The target was the DUF86 domain-containing protein from Phaeodactylibacter xiamenensis.

Target sequence: MYEKKNFTYIMTILESIEKIFLYTESFEDPDRFFEANEQMNFNASQILLLVIGEEVKKIDNNLKEEHKGIPWPEISKLRNRIAHDYRSIDPNISFDIIKNYLPKLKSELVKMLDKVSFESALLIKTVNSNQYRHLKYLIDEEE

Starting nanobody, numbered sequentially along the chain: QVQLQESGGGLVQAGGSLRLSCAASGNIDSTYTAGWYRQAPGKEREFVAAIYSGGDTTYADSVKGRFTISRDNAKNTVYLQMNSLKPEDTAVYYCASLFDQYWGQGTQVTVSS

Here is the predicted structure of the unmutated complex.
């Protein structure tokens, strides 16, 4: 079992993914996604992609090595583009990553959480908080 | 720095085939997540196909069954095999590294009827 600090990193990433899904679920077209609400949905999604890129760096390297199907170095590089060259971000690429890749990352992160040492009460308390309420599926997955 | 260079474009008759290549150089992992996009005159750039670092592929509905994305890691090259070409496939085709967001210069594909 991996150290409890990995719980915080994985939960932060999962919450960010679920919020991105909320911000993008009504769009089928990257240009409409980009233009919506004076770019609010796009900008919020980029900030959360930045958070994902930062948090994956903190996950225990041995735990990441057990999940090699995820391109951990590439995800980390996403943060650098967003932080340092925001005007060059292509909405088509961002939309493709969100729609076609984030679901796979979510699925692997859920599996990784099973390998992390934490109290069941901590998970229950966390997903019952307002910030993490979209992660309640983590306590219902046995059903 | 990273450079992506497309090649293999040209003029082809409808029903024909072309294979595009994207050679990558510079500081980039040979298993980078790669994509092909295209832009026809007067239209927005659109997604065509991607191959992820783990080998999974995705395709736009308009090309599924006709186009195949693949890679040769030893040559650091990504390919787009385009079969059963149609006039509506006429566009400039760009390769990209999806997570790094580097772009090639593009290669013209023209499909005549």
């Amino acid at each position: 079992m991996y150290e409890k600090k990995n719980f915080t990193y994985i939960m932060t990433i999962l919450e960010s993914i679920e919020k991105i899904f909320l911000y993008t679920e009504s769009f089928e077209d990257p240009d409409r996604f980009f233009e919506a609400n004076e770019q609010m949905n796009f900008n919020a999604s980029q900030i959360l992609l930045l958070v994902i890129g930062e948090e994956v760096k903190k996950i225990d390297n041995n735990l990441k090595e057990e999940h090699k199907g995820i391109p951990w170095p590439e995800i980390s590089k996403l943060r650098n583009r967003i932080a340092h060259d925001y005007r060059s971000i292509d909405p088509n690429i961002s939309f493709d990553i969100i729609k076609n890749y984030l679901p796979k990352l979510k699925s692997e992160l859920v599996k990784m959480l099973d390998k992390v040492s934490f109290e069941s009460a901590l998970l229950i308390k966390t997903v019952n908080s307002n910030q993490y309420r979209h992660l309640k599926y983590l306590i219902d997955e046995e059903e | 720095q990273v450079q992506l260079q497309e090649s293999g474009g040209g003029l082809v008759q409808a029903g024909g085939s072309l294979r595009l290549s994207c050679a990558a150089s510079g500081n980039i992992d040979s298993t980078y997540t790669a994509g092909w996009y295209r832009q026809a005159p007067g239209k927005e750039r659109e997604f065509v196909a991607a191959i992820y670092s783990g080998g999974d592929t995705t395709y736009a509905d308009s090309v599924k069954g006709r186009f195949t994305i693949s890679r040769d890691n030893a040559k650091n090259t990504v390919y787009l095999q385009m079969n059963s070409l149609k006039p509506e496939d006429t566009a400039v085709y760009y390769c990209a590294s999806l997570f790094d967001q580097y772009w090639g210069q593009g290669t013209q594909v023209t499909v005549s009827s």

All structures and binding effects here were model predictions, and experiments might show something different.

Candidate F99I, in the binder's CDR3, gave a large predicted loss of affinity. F99 had rested against the target's E74, I75, L78, I97 and Y101, a mostly hydrophobic helical patch. With isoleucine, the complex could not be modelled confidently. A shorter, branched side chain probably could not cover the surface that the flat ring had. The starting sequence remained the working design.

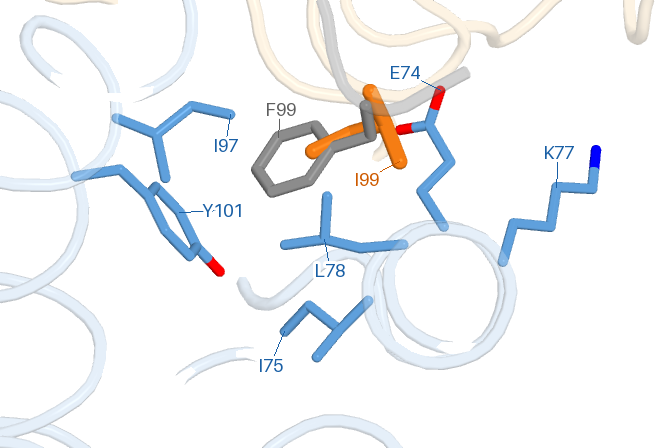
F99I near target E74, I75, L78, I97 and Y101, with the old side chain gray, the new one orange and target residues blue. Here and below, any dashes link polar atoms that lie close in one sampled model; the description keeps to bonds found in a majority of the models.

When T33L, S53I and Y102Q were introduced into the working design, predicted binding was greatly weakened. T33 in CDR1 had formed backbone and side-chain hydrogen bonds with target E74, and leucine lacked the hydroxyl for the latter. S53 in CDR2 had only grazed target P71 and E74, and Y102 in CDR3 had grazed target R81. No reliable pose emerged, and the loss could not be assigned to one change.

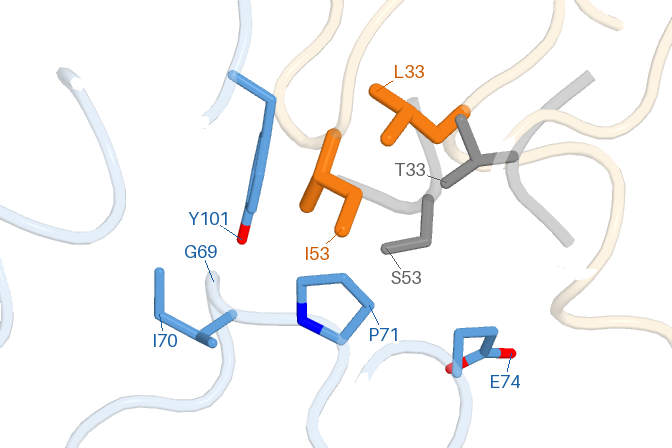
S53I and T33L near target P71, E74 and Y101.

Y32R, L98Y and Q101L in the binder were together expected to lower affinity sharply. Y32 in CDR1 had been marginal to target E74, while L98 in CDR3 had leaned on target I93. Q101, also in CDR3, had packed against target I89 and I93 and hydrogen-bonded to the backbone of D90. Leucine could not supply that bond, a possible cost, but the placement of the binder was too uncertain to tell.

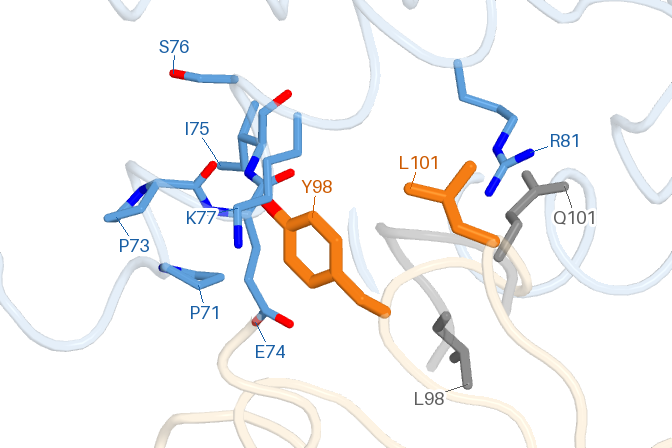
Q101L and L98Y laid onto the earlier pose, with target E74, K77 and R81 among the residues drawn.

Candidate T33K showed a large drop in predicted affinity. A positive charge beside target E74 might have seemed complementary, yet threonine's hydrogen bonds gave way to a complex with no dependable pose. The inference was that this site needed a short hydrogen-bonding group, and that lysine was too long to serve.

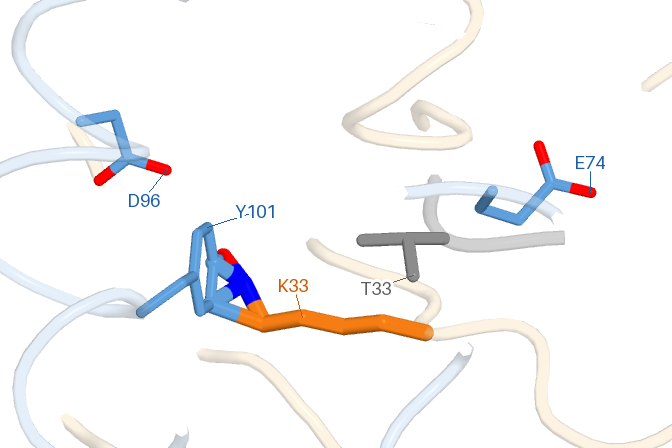
T33K near target E74, D96 and Y101.

With D100L in the working design's CDR3, predicted binding was essentially unchanged. The backbone hydrogen bond to target R81 survived, as suited a bond that did not involve the binder's side chain. Leucine added packing against target K77, whose long hydrocarbon stem could accommodate a nonpolar neighbor, but this brought no clear benefit. The working design kept D100.

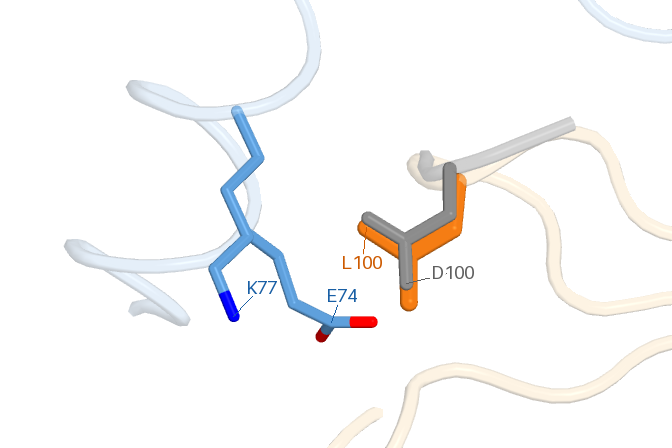
D100L near target E74 and K77.

Y52S, S53M and D56Y, all in the binder's CDR2, were expected to reduce affinity severely. Y52 had packed against target Y101, and D56 had formed a salt bridge with target K104. The candidate removed both that ring and that charge while enlarging position 53, and it had no convincing pose. Any of these changes could have contributed.

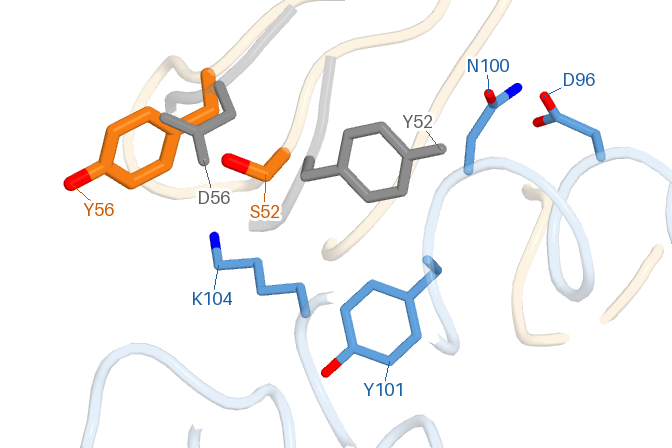
D56Y and Y52S laid onto the earlier pose, near target D96, N100, Y101 and K104.

The candidate combining T33S, S53G and D100L gave a predicted affinity gain. Serine preserved threonine's hydrogen bonds to target E74, and glycine stayed at the margin of target P71 and E74. L100 packed on target K77, and the backbone bond to target R81 now came from binder Q101. Binder T58 in CDR2 also gained contact with target N100. Since D100L alone had been neutral, the smaller residues at 33 and 53 may have let the loops settle better, though their effects were not separated. This became the working design.

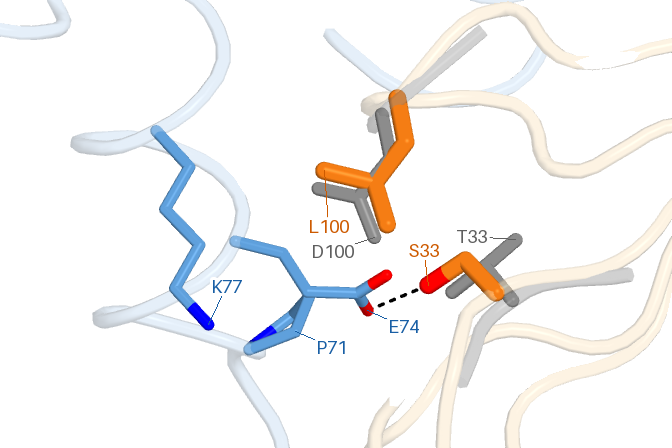
T33S and D100L near target P71, E74 and K77.

When S33M, G53M and T58L were introduced, predicted binding fell steeply. Methionine removed the hydroxyl that had engaged target E74, position 53 became bulky again, and leucine replaced the polar threonine lying against target N100. The complex could not be placed with confidence. Crowding near E74 was a plausible cause, although no change was isolated.

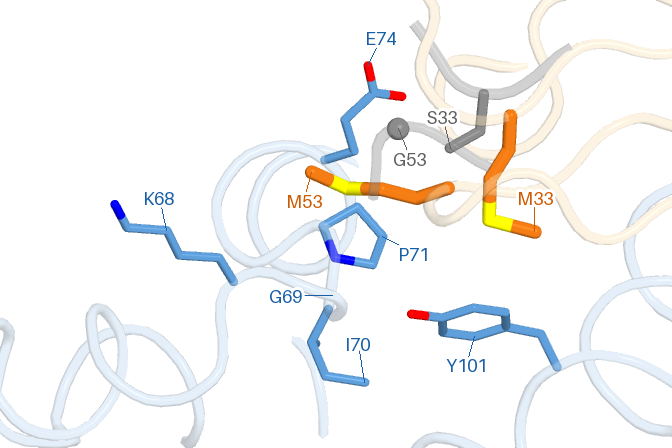
S33M and G53M near target P71, E74 and Y101.

L98Y in the binder was expected to lower affinity substantially. Leucine had packed on target I93, whereas tyrosine reached I93, D96 and I97 and hydrogen-bonded to D96. Meanwhile, binder Q101 lost its backbone bond to target R81. Broader contact had not helped, perhaps because the large ring disturbed how CDR3 sat against the helix.

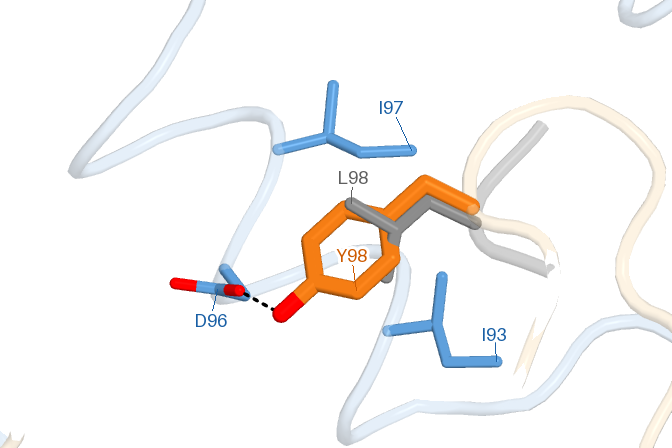
L98Y near target I93, D96 and I97.

Candidate L98M, F99L and L100Y carried a large predicted affinity loss. M98 only brushed target I93, D96 and I97. L99 packed on target P71, E74 and I97 but no longer on I75, L78 or Y101. Y100 lay against target E74 and K77 with a backbone bond to R81, and binder Q101 gained a hydrogen bond to target S94. These additions apparently did not compensate for the thinner hydrophobic packing at 98 and 99.

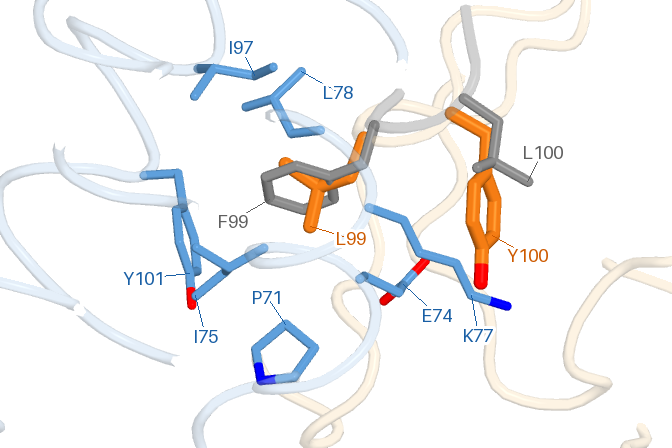
F99L and L100Y near target E74, I75, K77, L78, I97 and Y101.

Introducing G53E, F99A and L100F into the working design greatly weakened predicted binding and left no trustworthy pose. Alanine stripped away the ring covering target I75, L78 and I97, and glutamate put a negative charge close to target E74. Either could have been costly. A phenylalanine at 100, where leucine had met target K77, did not rescue the combination.

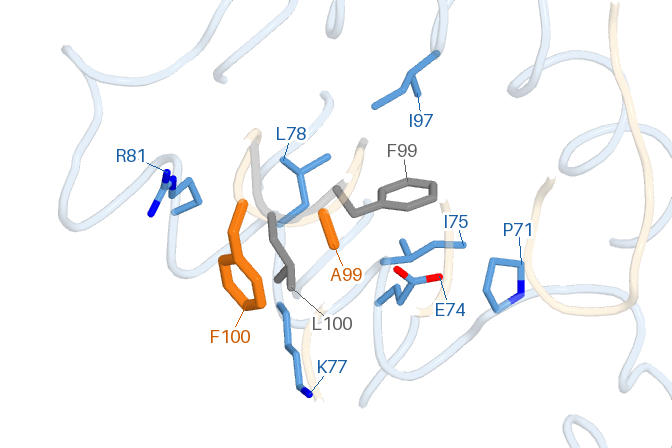
F99A and L100F laid onto the earlier pose, near target I75, K77, L78 and I97.

L98V in the binder was expected to raise affinity. Its packing shifted from target I93 to I97, so the contact stayed hydrophobic with a smaller side chain. Binder Q101 lost its backbone bond to target R81, just as it had with L98Y, so that bond could not explain the opposite outcomes. A compact residue probably fitted this spot better. V98 was carried forward.

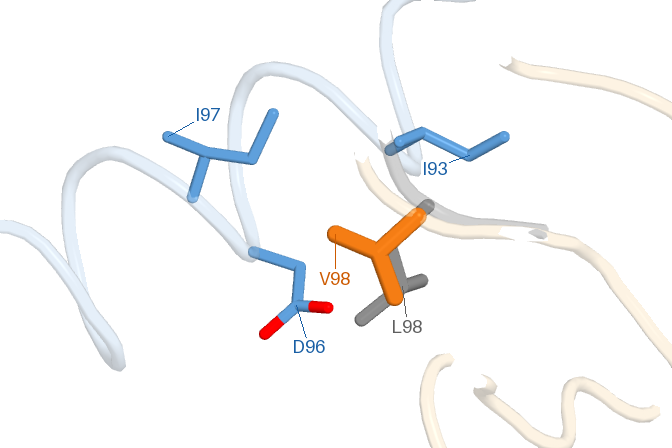
L98V near target I93, D96 and I97.

Candidate T31D, Y32F and L100T yielded a gain in predicted affinity. The two CDR1 positions still only skimmed target E74, and T100 kept the packing on target K77 and the backbone bond to R81 that L100 had in the working design. The differences lay elsewhere. Binder D29 in CDR1 formed a salt bridge with target K77 and packed against E74 despite their like charges. In the framework, Y37 lost a hydrogen bond to target D96, and E44 stopped packing on the similarly charged target D31. The new salt bridge may have helped, but no single change could be credited. All three entered the working design.

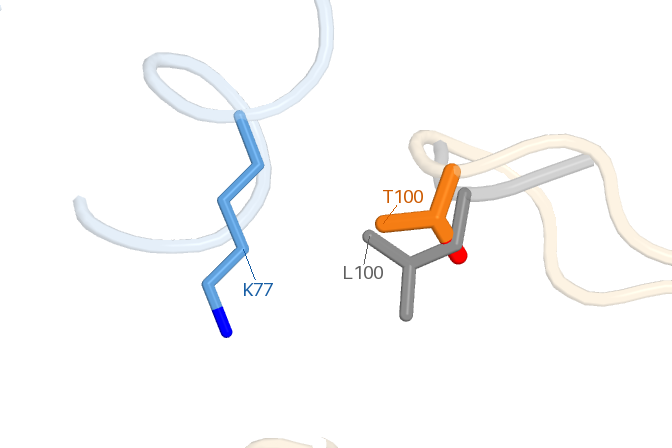
L100T beside target K77.

When D31I, F32W and A50L were introduced, predicted binding was much weaker. I31 and W32 remained peripheral to target E74. In CDR2, L50 pressed on target D96, which alanine had hardly reached. Binder Y37 regained its hydrogen bond to D96 but lost packing on target N92, and binder D29 drew away from target E74. A hydrophobic group against a carboxylate may have been unfavorable, though the contacts did not clearly account for so large a loss.

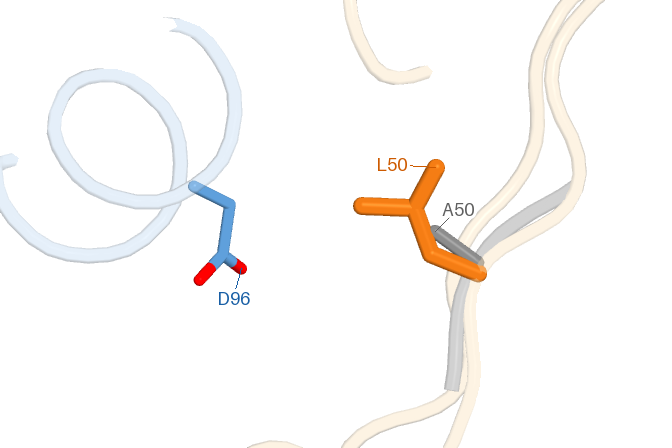
A50L beside target D96.

G53I, D56E and T100R in the binder were expected to cut affinity heavily. The nanobody adopted a different pose, with I53 making no stable contact. E56 paired with target K111 and S107, where D56 had paired with K104. R100 left target K77 and R81 for a salt bridge with D114, packing on F118 and hydrogen bonds to the nearby target backbone. Arginine may have been repelled by the original basic site, and the new contacts evidently did not make up for the old arrangement.

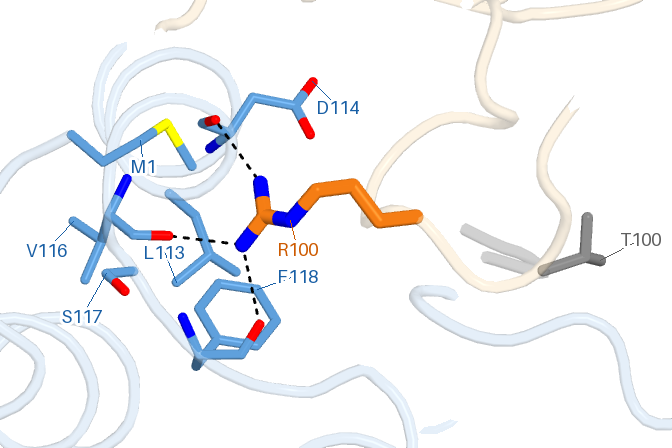
T100R with the old binder laid onto the new pose, near target D114, V116 and F118.

Candidate N27D, F99V and Y102A gave a large predicted loss. Position 27 in CDR1 lost its slight contact with target K77, and A102 lost tyrosine's packing on target R81. V99 touched only target E74 and K77, leaving the hydrophobic patch. Binder Q101 gained packing on target R81 and framework W103 a hydrogen bond to target D90, but packing by binder D29, Y37 and T100 was reduced. The result fitted a need for the ring at 99, without isolating it.

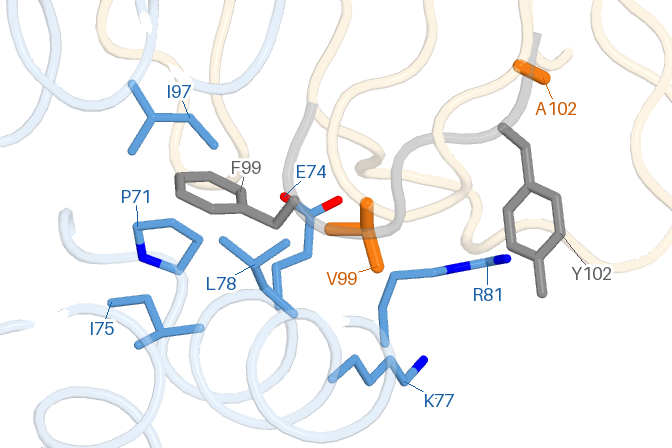
F99V and Y102A near target E74, K77, L78, R81 and I97.

With S33L, F99I and T100D in the working design, predicted binding was severely weakened, and no pose was credible. The hydroxyl facing target E74 and the ring on the hydrophobic patch were both gone. F99I alone had been very costly earlier, while aspartate at 100, near target K77 and R81, had been tolerated in the starting design. Positions 99 and 33 were therefore the likelier causes.

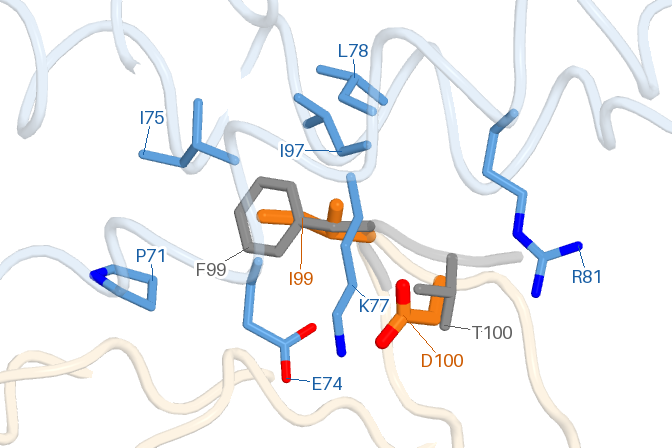
F99I and T100D near target I75, K77, L78, R81 and I97.

The best design overall carried T31D, Y32F, T33S, S53G, L98V and D100T. Its predicted binding was far better than that of the start, and its interface was modelled confidently.

Final sequence: QVQLQESGGGLVQAGGSLRLSCAASGNIDSDFSAGWYRQAPGKEREFVAAIYGGGDTTYADSVKGRFTISRDNAKNTVYLQMNSLKPEDTAVYYCASVFTQYWGQGTQVTVSS

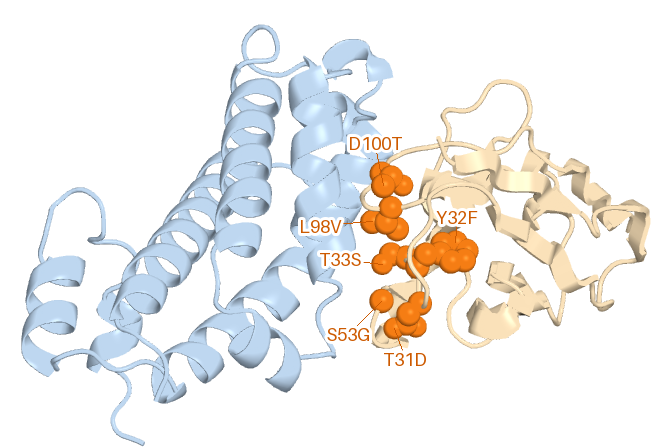
The whole final complex, with the target pale blue, the binder pale orange and side chains that differ from the start as orange spheres.

The predictions favored a binder built around F99, whose ring covered target P71, E74, I75, L78, I97 and Y101. Beside it, they favored a compact valine at 98 against target I97 and a short hydroxyl side chain at 33 for target E74. Position 100 accepted aspartate, leucine or threonine near target K77 and R81, and position 53 did best in designs that kept it small.

Around this core, the best design had binder D29 and D56 paired with target K77 and K104, Y52 against target D96 and Y101, Y102 against target R81, and Q101 bonded to target R81 and the D90 backbone. Framework Y37, F47 and W103 covered the target surface around I93 and D96. None of these supporting residues was tested alone. The predictions disfavored smaller aliphatic residues at 99, long side chains at 33 and tyrosine at 98. Bulk at 50 or 53 and arginine at 100 also looked worth avoiding, although they appeared only alongside other changes.